Engineer: The target is a bacterial putative pre-16S rRNA nuclease: MTILGLDIGDRRVGVALVELPVRIVRPLTTLANNRSFLNELVKLWHQHHFGRIVIGWPKHLNGQDSAQSKHVQLLAAAIQKKMPDVELIFEDERLTSREATARLRQTQHERGDIDAVSAQIILESWLFRQNG

The starting design is a 69-residue minibinder: NQEELEALAEFALDLYEEDKALLAALQAELAENPEEAEELEERIEDARSRMDFHRGFYEELMEEIARQQ

Co-folded model of the target and the binder:
Amino acid sequence: MTILGLDIGDRRVGVALVELPVRIVRPLTTLANNRSFLNELVKLWHQHHFGRIVIGWPKHLNGQDSAQSKHVQLLAAAIQKKMPDVELIFEDERLTSREATARLRQTQHERGDIDAVSAQIILESWLFRQNG
Amino acid sequence: NQEELEALAEFALDLYEEDKALLAALQAELAENPEEAEELEERIEDARSRMDFHRGFYEELMEEIARQQ
Repeated sequence: MTILGLDIGDRRVGVALVELPVRIVRPLTTLANNRSFLNELVKLWHQHHFGRIVIGWPKHLNGQDSAQSKHVQLLAAAIQKKMPDVELIFEDERLTSREATARLRQTQHERGDIDAVSAQIILESWLFRQNG
Repeated sequence: NQEELEALAEFALDLYEEDKALLAALQAELAENPEEAEELEERIEDARSRMDFHRGFYEELMEEIARQQ
């Protein structure tokens, strides 16, 4: 089964992928967080036939909804409408941004890599919990 | 069903209007505080990107609703 990971940023969405039973997650691409996003995601679905998307959940320190949190809610609803058979799972992303930054500092980041690496870490974190 | 499409369209429109109001406020703040341009321009672009998604999705939903009538 193919599973996608999404890190929904302000202007860009990082994308990572894993193809079970091989549990090696790879960064895939970065998409624009604008009106083109849904069509580009559907193109990825036709290419990779994923059955599940793990979406990083942005959470306010004070727990209030943000403009970005509301945007993620609408985006998830739009994804579900376009691909009703794909399962959406939300993962807490608070630790992933720090780890992605640390990985990039250790290995020197490549252009555009931080978004896809953040998505990779989100998907890896979710996969780790599935062993429980 | 049409009720779900209308609810999504209303949600998209509400988020579009919120970001439009935010954009106007940020543009006014930029005019008063040009020394903060780097931060304010970034926030303006973030709001514009979200507005583009919300407007595009709203338009798509309204076309679908029209086809069902």

Where do they meet?

Analyst: Two binder helices cover a hydrophobic patch around the target's L38, L74 and L75, bordered by its charged D10, R11, R35, K70, K81 and K82. All structures and binding effects here are computed, not measured.

Engineer: The binder's G56, in helix 2, only grazes the target's R35. Does G56A weaken binding?

Analyst: No, predicted binding looks unaffected. Alanine finds no lasting contact, and the binder's D52 loses its packing on target N34 and R35 and its backbone hydrogen bond to R35, at no evident cost. The starting design remains the parent sequence, the best so far, on which each step builds.

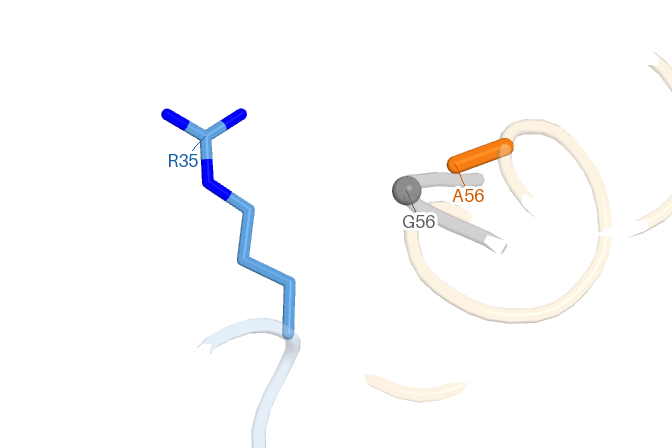
G56A beside target R35, with the old residue gray, the new one orange and target residues blue. The close-ups each come from a single predicted structure, whose polar contacts are dashed; the discussion ignores those that don't recur across predictions.

Engineer: L15, in the binder's helix 1, rests against target K70 and L74. If we make L15E, do we lose affinity?

Analyst: Yes, predicted affinity falls sharply, and no reliable bound arrangement emerges. Burying a carboxylate beside the target's L74 is probably too costly. Leucine stays.

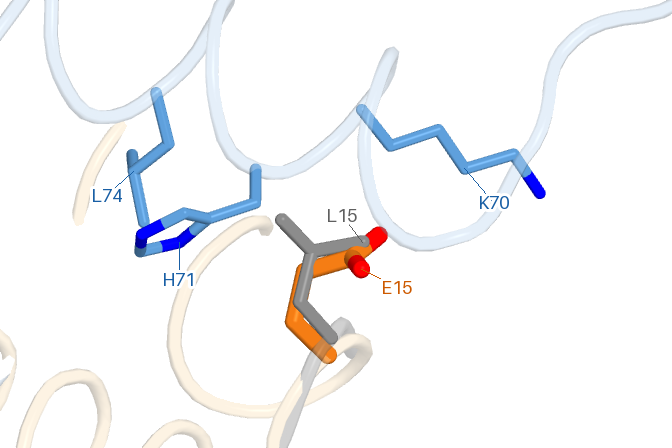
L15E laid onto the parent's pose, near target K70, H71 and L74.

Engineer: The binder's H54, in helix 2, hydrogen-bonds to target H71 and leans on L74. Might H54A make this a weaker binder?

Analyst: Not weaker; much stronger, the prediction says. Alanine just brushes target L74, while the binder's L8 and R50 gain packing on target A77 and A67. Binder S49 and D52 lose their hydrogen bonds to the target backbone, but removing bulk may let the helices settle better. H54A joins the parent sequence.

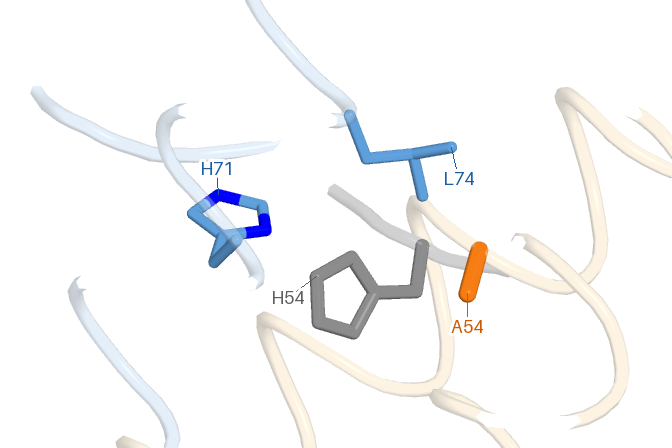
H54A with target H71 and L74.

Engineer: One helical turn along, the binder's F57 lies against target L74, A77, A78 and K81. Is F57D worse at binding than the parent sequence?

Analyst: Yes, it is predicted to be far worse, with no dependable pose. Aspartate likely sheds water on this nonpolar surface for little return. The change is dropped.

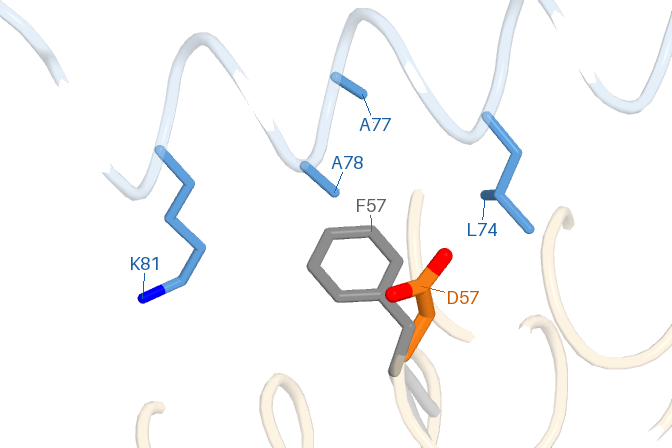
F57D laid onto the parent's pose, near target L74, A77, A78 and K81.

Engineer: Before I order F57I, replacing that same ring, does it hurt binding?

Analyst: Yes, modelled binding suffers. Isoleucine meets target L38 but gives up the ring's contacts, which seems to outweigh the backbone hydrogen bonds regained by binder S49 and D52. It is not kept.

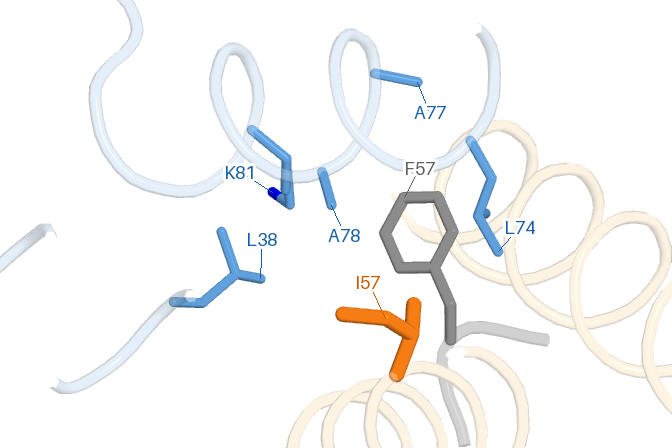
F57I with target L38, L74, A77, A78 and K81.

Engineer: Binder S49 skims target N33 and N34, while binder D52 packs and forms a salt bridge with target R35. Do S49N and D52E together weaken binding?

Analyst: No, computed binding looks unaffected. Asparagine just reaches target N33, and glutamate loses the packing but preserves the salt bridge, perhaps the part that matters. Neither change is carried forward.

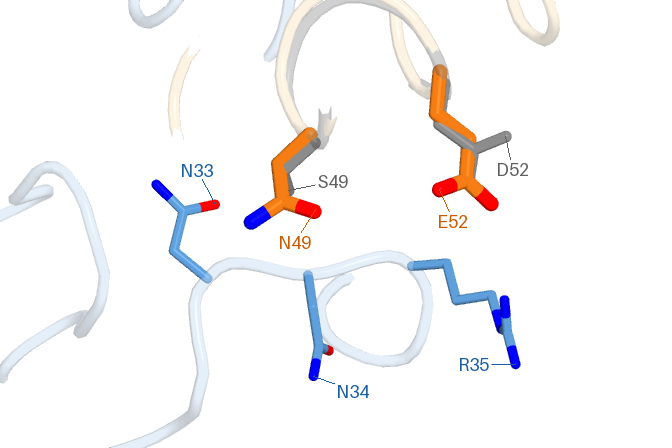
S49N and D52E with target N33, N34 and R35.

Engineer: If we make L15A, trimming the leucine against target K70 and L74, do we lose affinity?

Analyst: No, predicted affinity is kept. Alanine hardly reaches either residue, while binder E18 gains a hydrogen bond to the backbone of target A67. Leucine's bulk appears dispensable, though the parent sequence retains it.

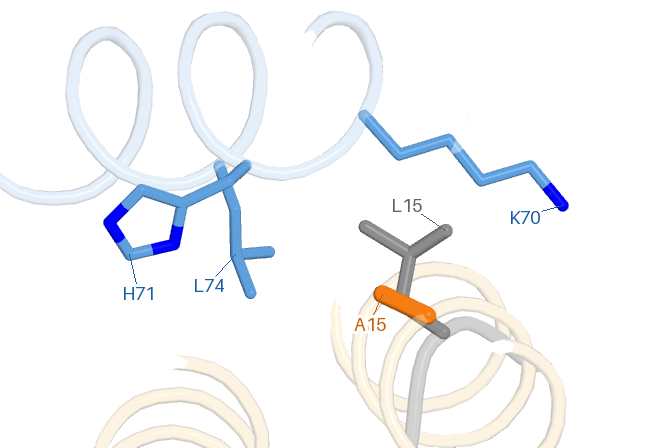
L15A with target K70, H71 and L74.

Engineer: Back to the binder's F57, on target L74, A77, A78 and K81. Could you tell me if F57L makes a weaker binder?

Analyst: Not weaker; it is predicted to be stronger. Leucine holds target L74 and A78, binder L8 reaches target K81, and binder S49 and D52 regain hydrogen bonds to the backbone of target N33 and R35. Isoleucine also restores those bonds, so leucine's advantage may lie in doing so while staying on the target helix. F57L enters the parent sequence.

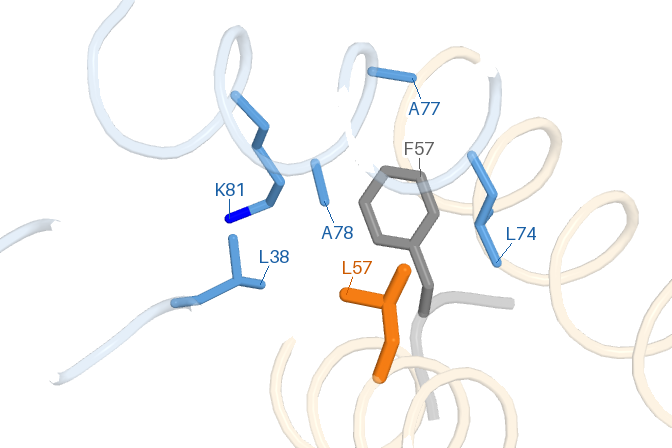
F57L with target L38, L74, A77, A78 and K81.

Engineer: L22, in the binder's helix 1, has no consistent target contact. Is L22R worse at binding than the parent sequence?

Analyst: No, it is computed to be equivalent. Arginine only brushes target A67, probably too peripheral a contact to matter. Leucine stays.

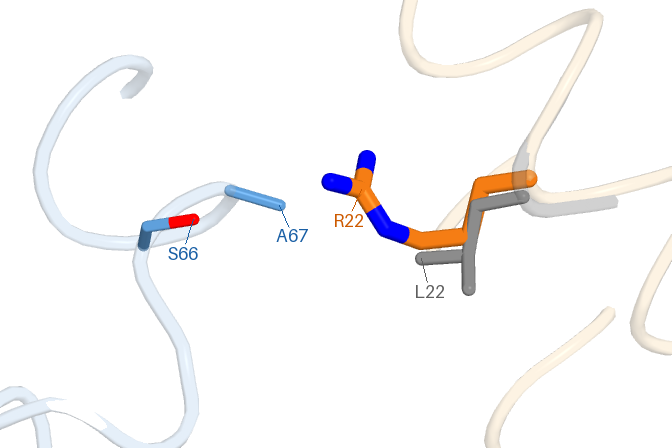
L22R with target S66 and A67.

Engineer: The binder's A54 just grazes target L74. Before A54I goes on the order sheet, does it hurt binding?

Analyst: Yes, predicted binding suffers. Isoleucine presses on target L74 and binder F53 gains target F37, but binder L8 loses target K81 and binder R50 loses target A67. Like histidine, it may prop the surfaces apart. Alanine stays.

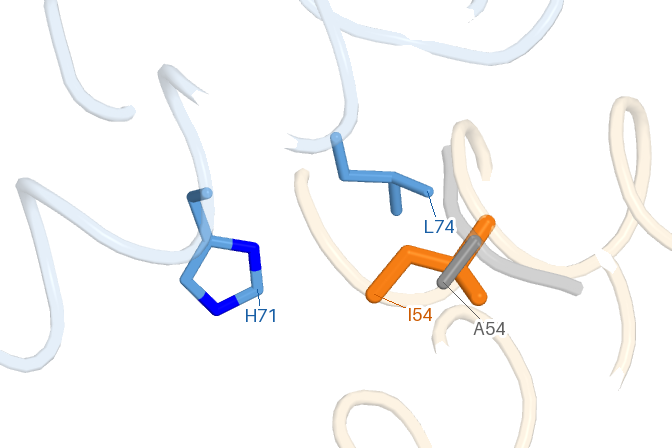
A54I with target H71 and L74.

Engineer: Binder L15 touches target K70 and L74. Binder D46, in helix 2, forms a salt bridge with target R11 but sits against the like-charged D10. Do L15V and D46N together weaken binding?

Analyst: No, modelled binding looks unaffected. Valine keeps target L74, and binder E18 packs against target K70. Asparagine hydrogen-bonds to target D10 but loses the salt bridge, possibly an even trade. Neither is adopted.

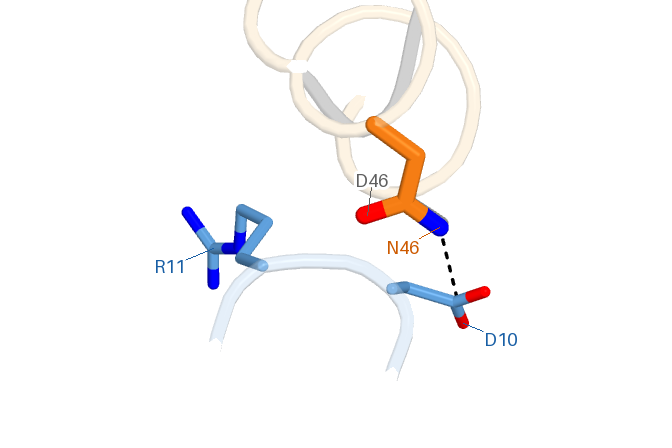
D46N with target D10 and R11.

Engineer: If we make L15V alone, at that contact with target K70 and L74, do we lose affinity?

Analyst: No, affinity is expected to hold. Valine again keeps target L74 while binder E18 covers target K70, and binder F53 picks up target F37. This suggests D46N is also roughly neutral in the previous step. The parent sequence stands.

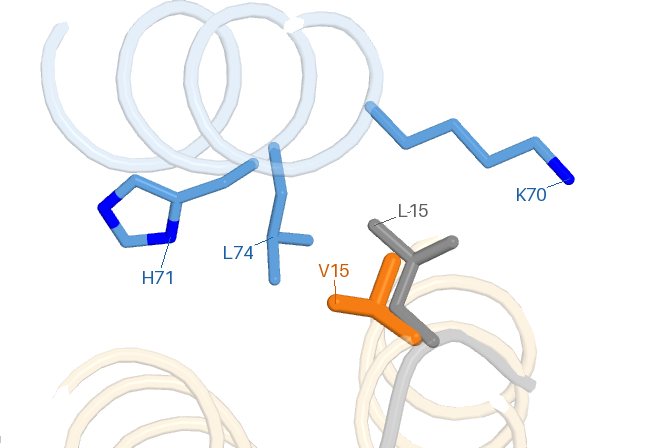
L15V with target K70, H71 and L74.

Engineer: Binder D46 still contacts target D10 and R11, and binder R55 lightly touches target R35. Might D46S with R55E make a weaker binder?

Analyst: Not weaker; stronger, by prediction. Serine rests on target D10 without the repulsion, giving up the R11 salt bridge, and glutamate forms one with target R35. Better charge matching is the likely reason, though neither change is tested alone. Both join the parent sequence.

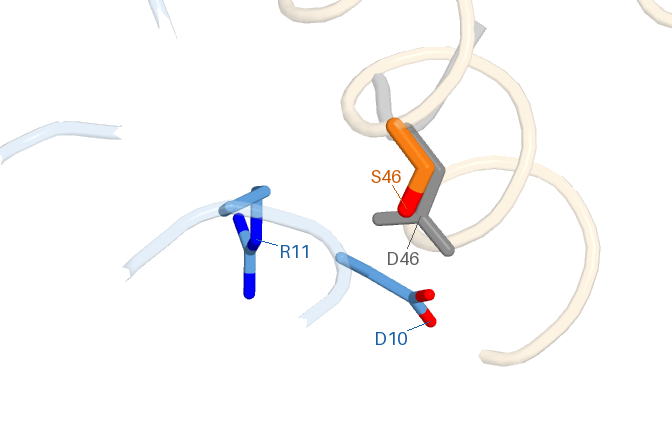
D46S with target D10 and R11.

Engineer: Binder F53 nestles among target N34, L38, H71, L74 and L75, and binder L57 sits on target L74 and A78. Is F53M with L57I worse at binding than the parent sequence?

Analyst: Yes, it is predicted to be worse. Methionine gains target N33 and F37 but loses L38 and L74, while isoleucine keeps leucine's partners. Target K81 trades packing with binder L8 for a salt bridge with binder E4. Losing the ring may hurt, but either change could be responsible, and both are dropped.

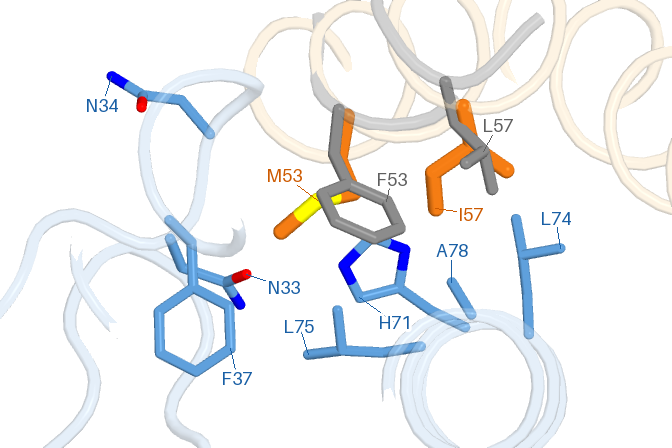
F53M and L57I with target N33, N34, F37, H71, L74, L75 and A78.

Engineer: L8, in the binder's helix 1, lies against target A77 and K81. Before I order L8N, does it hurt binding?

Analyst: Yes, computed binding suffers. Asparagine only skims target L74 and A77. A polar amide probably cannot replace leucine against an alanine and the hydrocarbon stem of a lysine. Leucine stays.

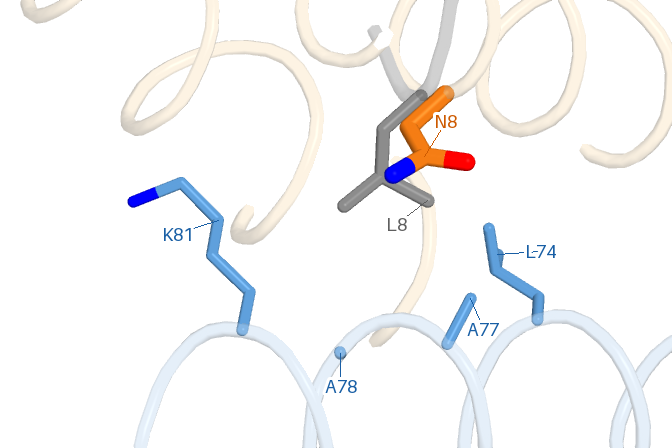
L8N with target L74, A77, A78 and K81.

Engineer: Does L57V, shortening the leucine on target L74 and A78, weaken binding?

Analyst: No, predicted binding looks unaffected. Yet valine only grazes target L38, L74 and A78, and binder L8 loses target K81. The contacts don't explain why valine is tolerated when isoleucine fares poorly. The parent sequence keeps leucine.

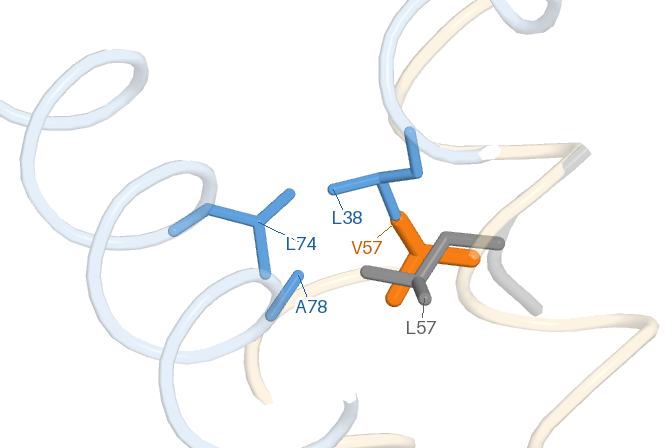
L57V with target L38, L74 and A78.

Engineer: F11, in the binder's helix 1, covers target Q73 and L74. If we make F11L, do we lose affinity?

Analyst: No, modelled affinity is kept. Leucine lets go of target Q73 but holds L74, apparently the more useful contact. The change is not carried forward.

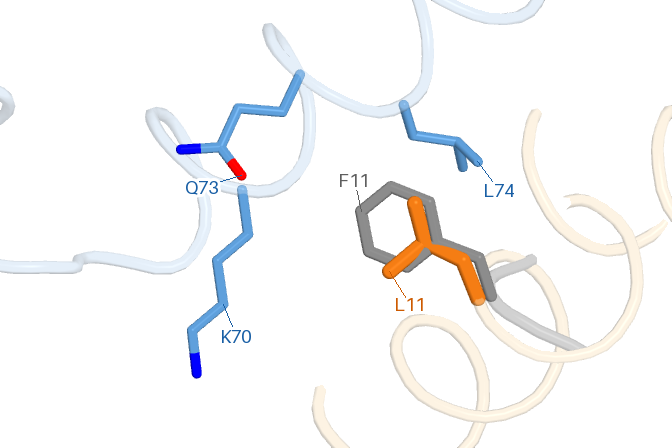
F11L with target K70, Q73 and L74.

Engineer: Binder D52 packs against target N34 and R35, with both a salt bridge and a backbone hydrogen bond to R35. Could D52Q make this a weaker binder?

Analyst: Yes, a far weaker one in the prediction. Glutamine loses both bonds and scarcely reaches either residue. Since glutamate is tolerated in an earlier paired step, the negative charge is probably what counts. Aspartate stays.

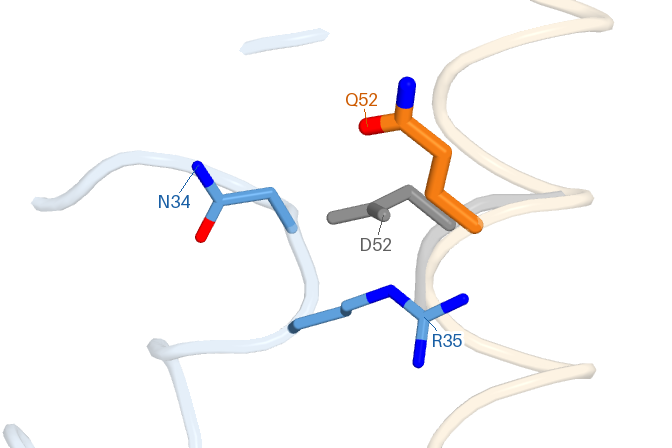
D52Q with target N34 and R35.

Engineer: Binder S46 rests on target D10. Is S46N worse at binding than the parent sequence?

Analyst: No, it is predicted to be equivalent. Asparagine keeps the packing and adds a hydrogen bond to target D10, which may merely replace one to water. Serine stays.

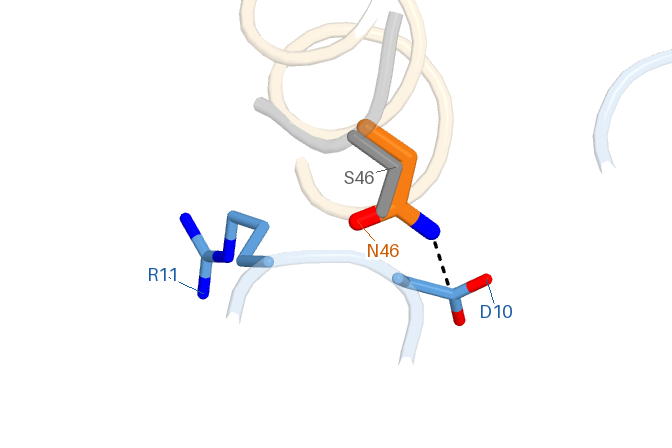
S46N with target D10 and R11.

Engineer: Which design comes out best overall?

Analyst: The one carrying D46S, H54A, R55E and F57L, with a confidently modelled interface and far better predicted binding than the start: NQEELEALAEFALDLYEEDKALLAALQAELAENPEEAEELEERIESARSRMDFAEGLYEELMEEIARQQ

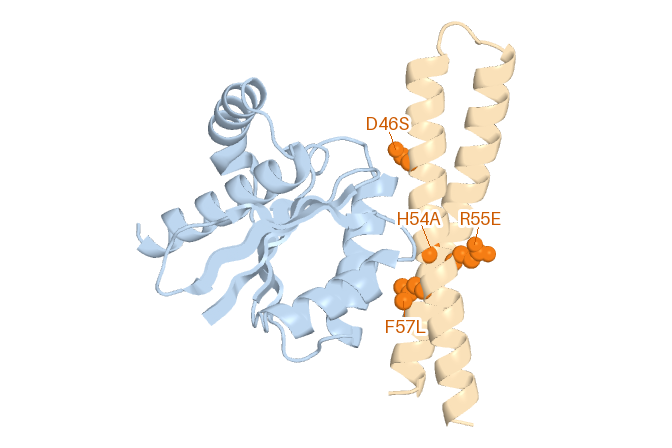
The final complex, target pale blue and binder pale orange, with changed side chains as orange spheres.

Engineer: So what does this target want from a binder?

Analyst: The predictions favor a close hydrophobic fit around the target's L74. On the binder, that means leucine at 8, a small alanine at 54, leucine or valine at 57, and probably phenylalanine at 53. Binder positions 11 and 15 accept smaller nonpolar side chains. At the rim, they favor an acid at binder 52 facing target R35, and glutamate at binder 55 together with a neutral polar residue at 46. They disfavor acids at binder 15 or 57, isoleucine at 57, bulk at 54, a polar amide at 8 and loss of the charge at 52.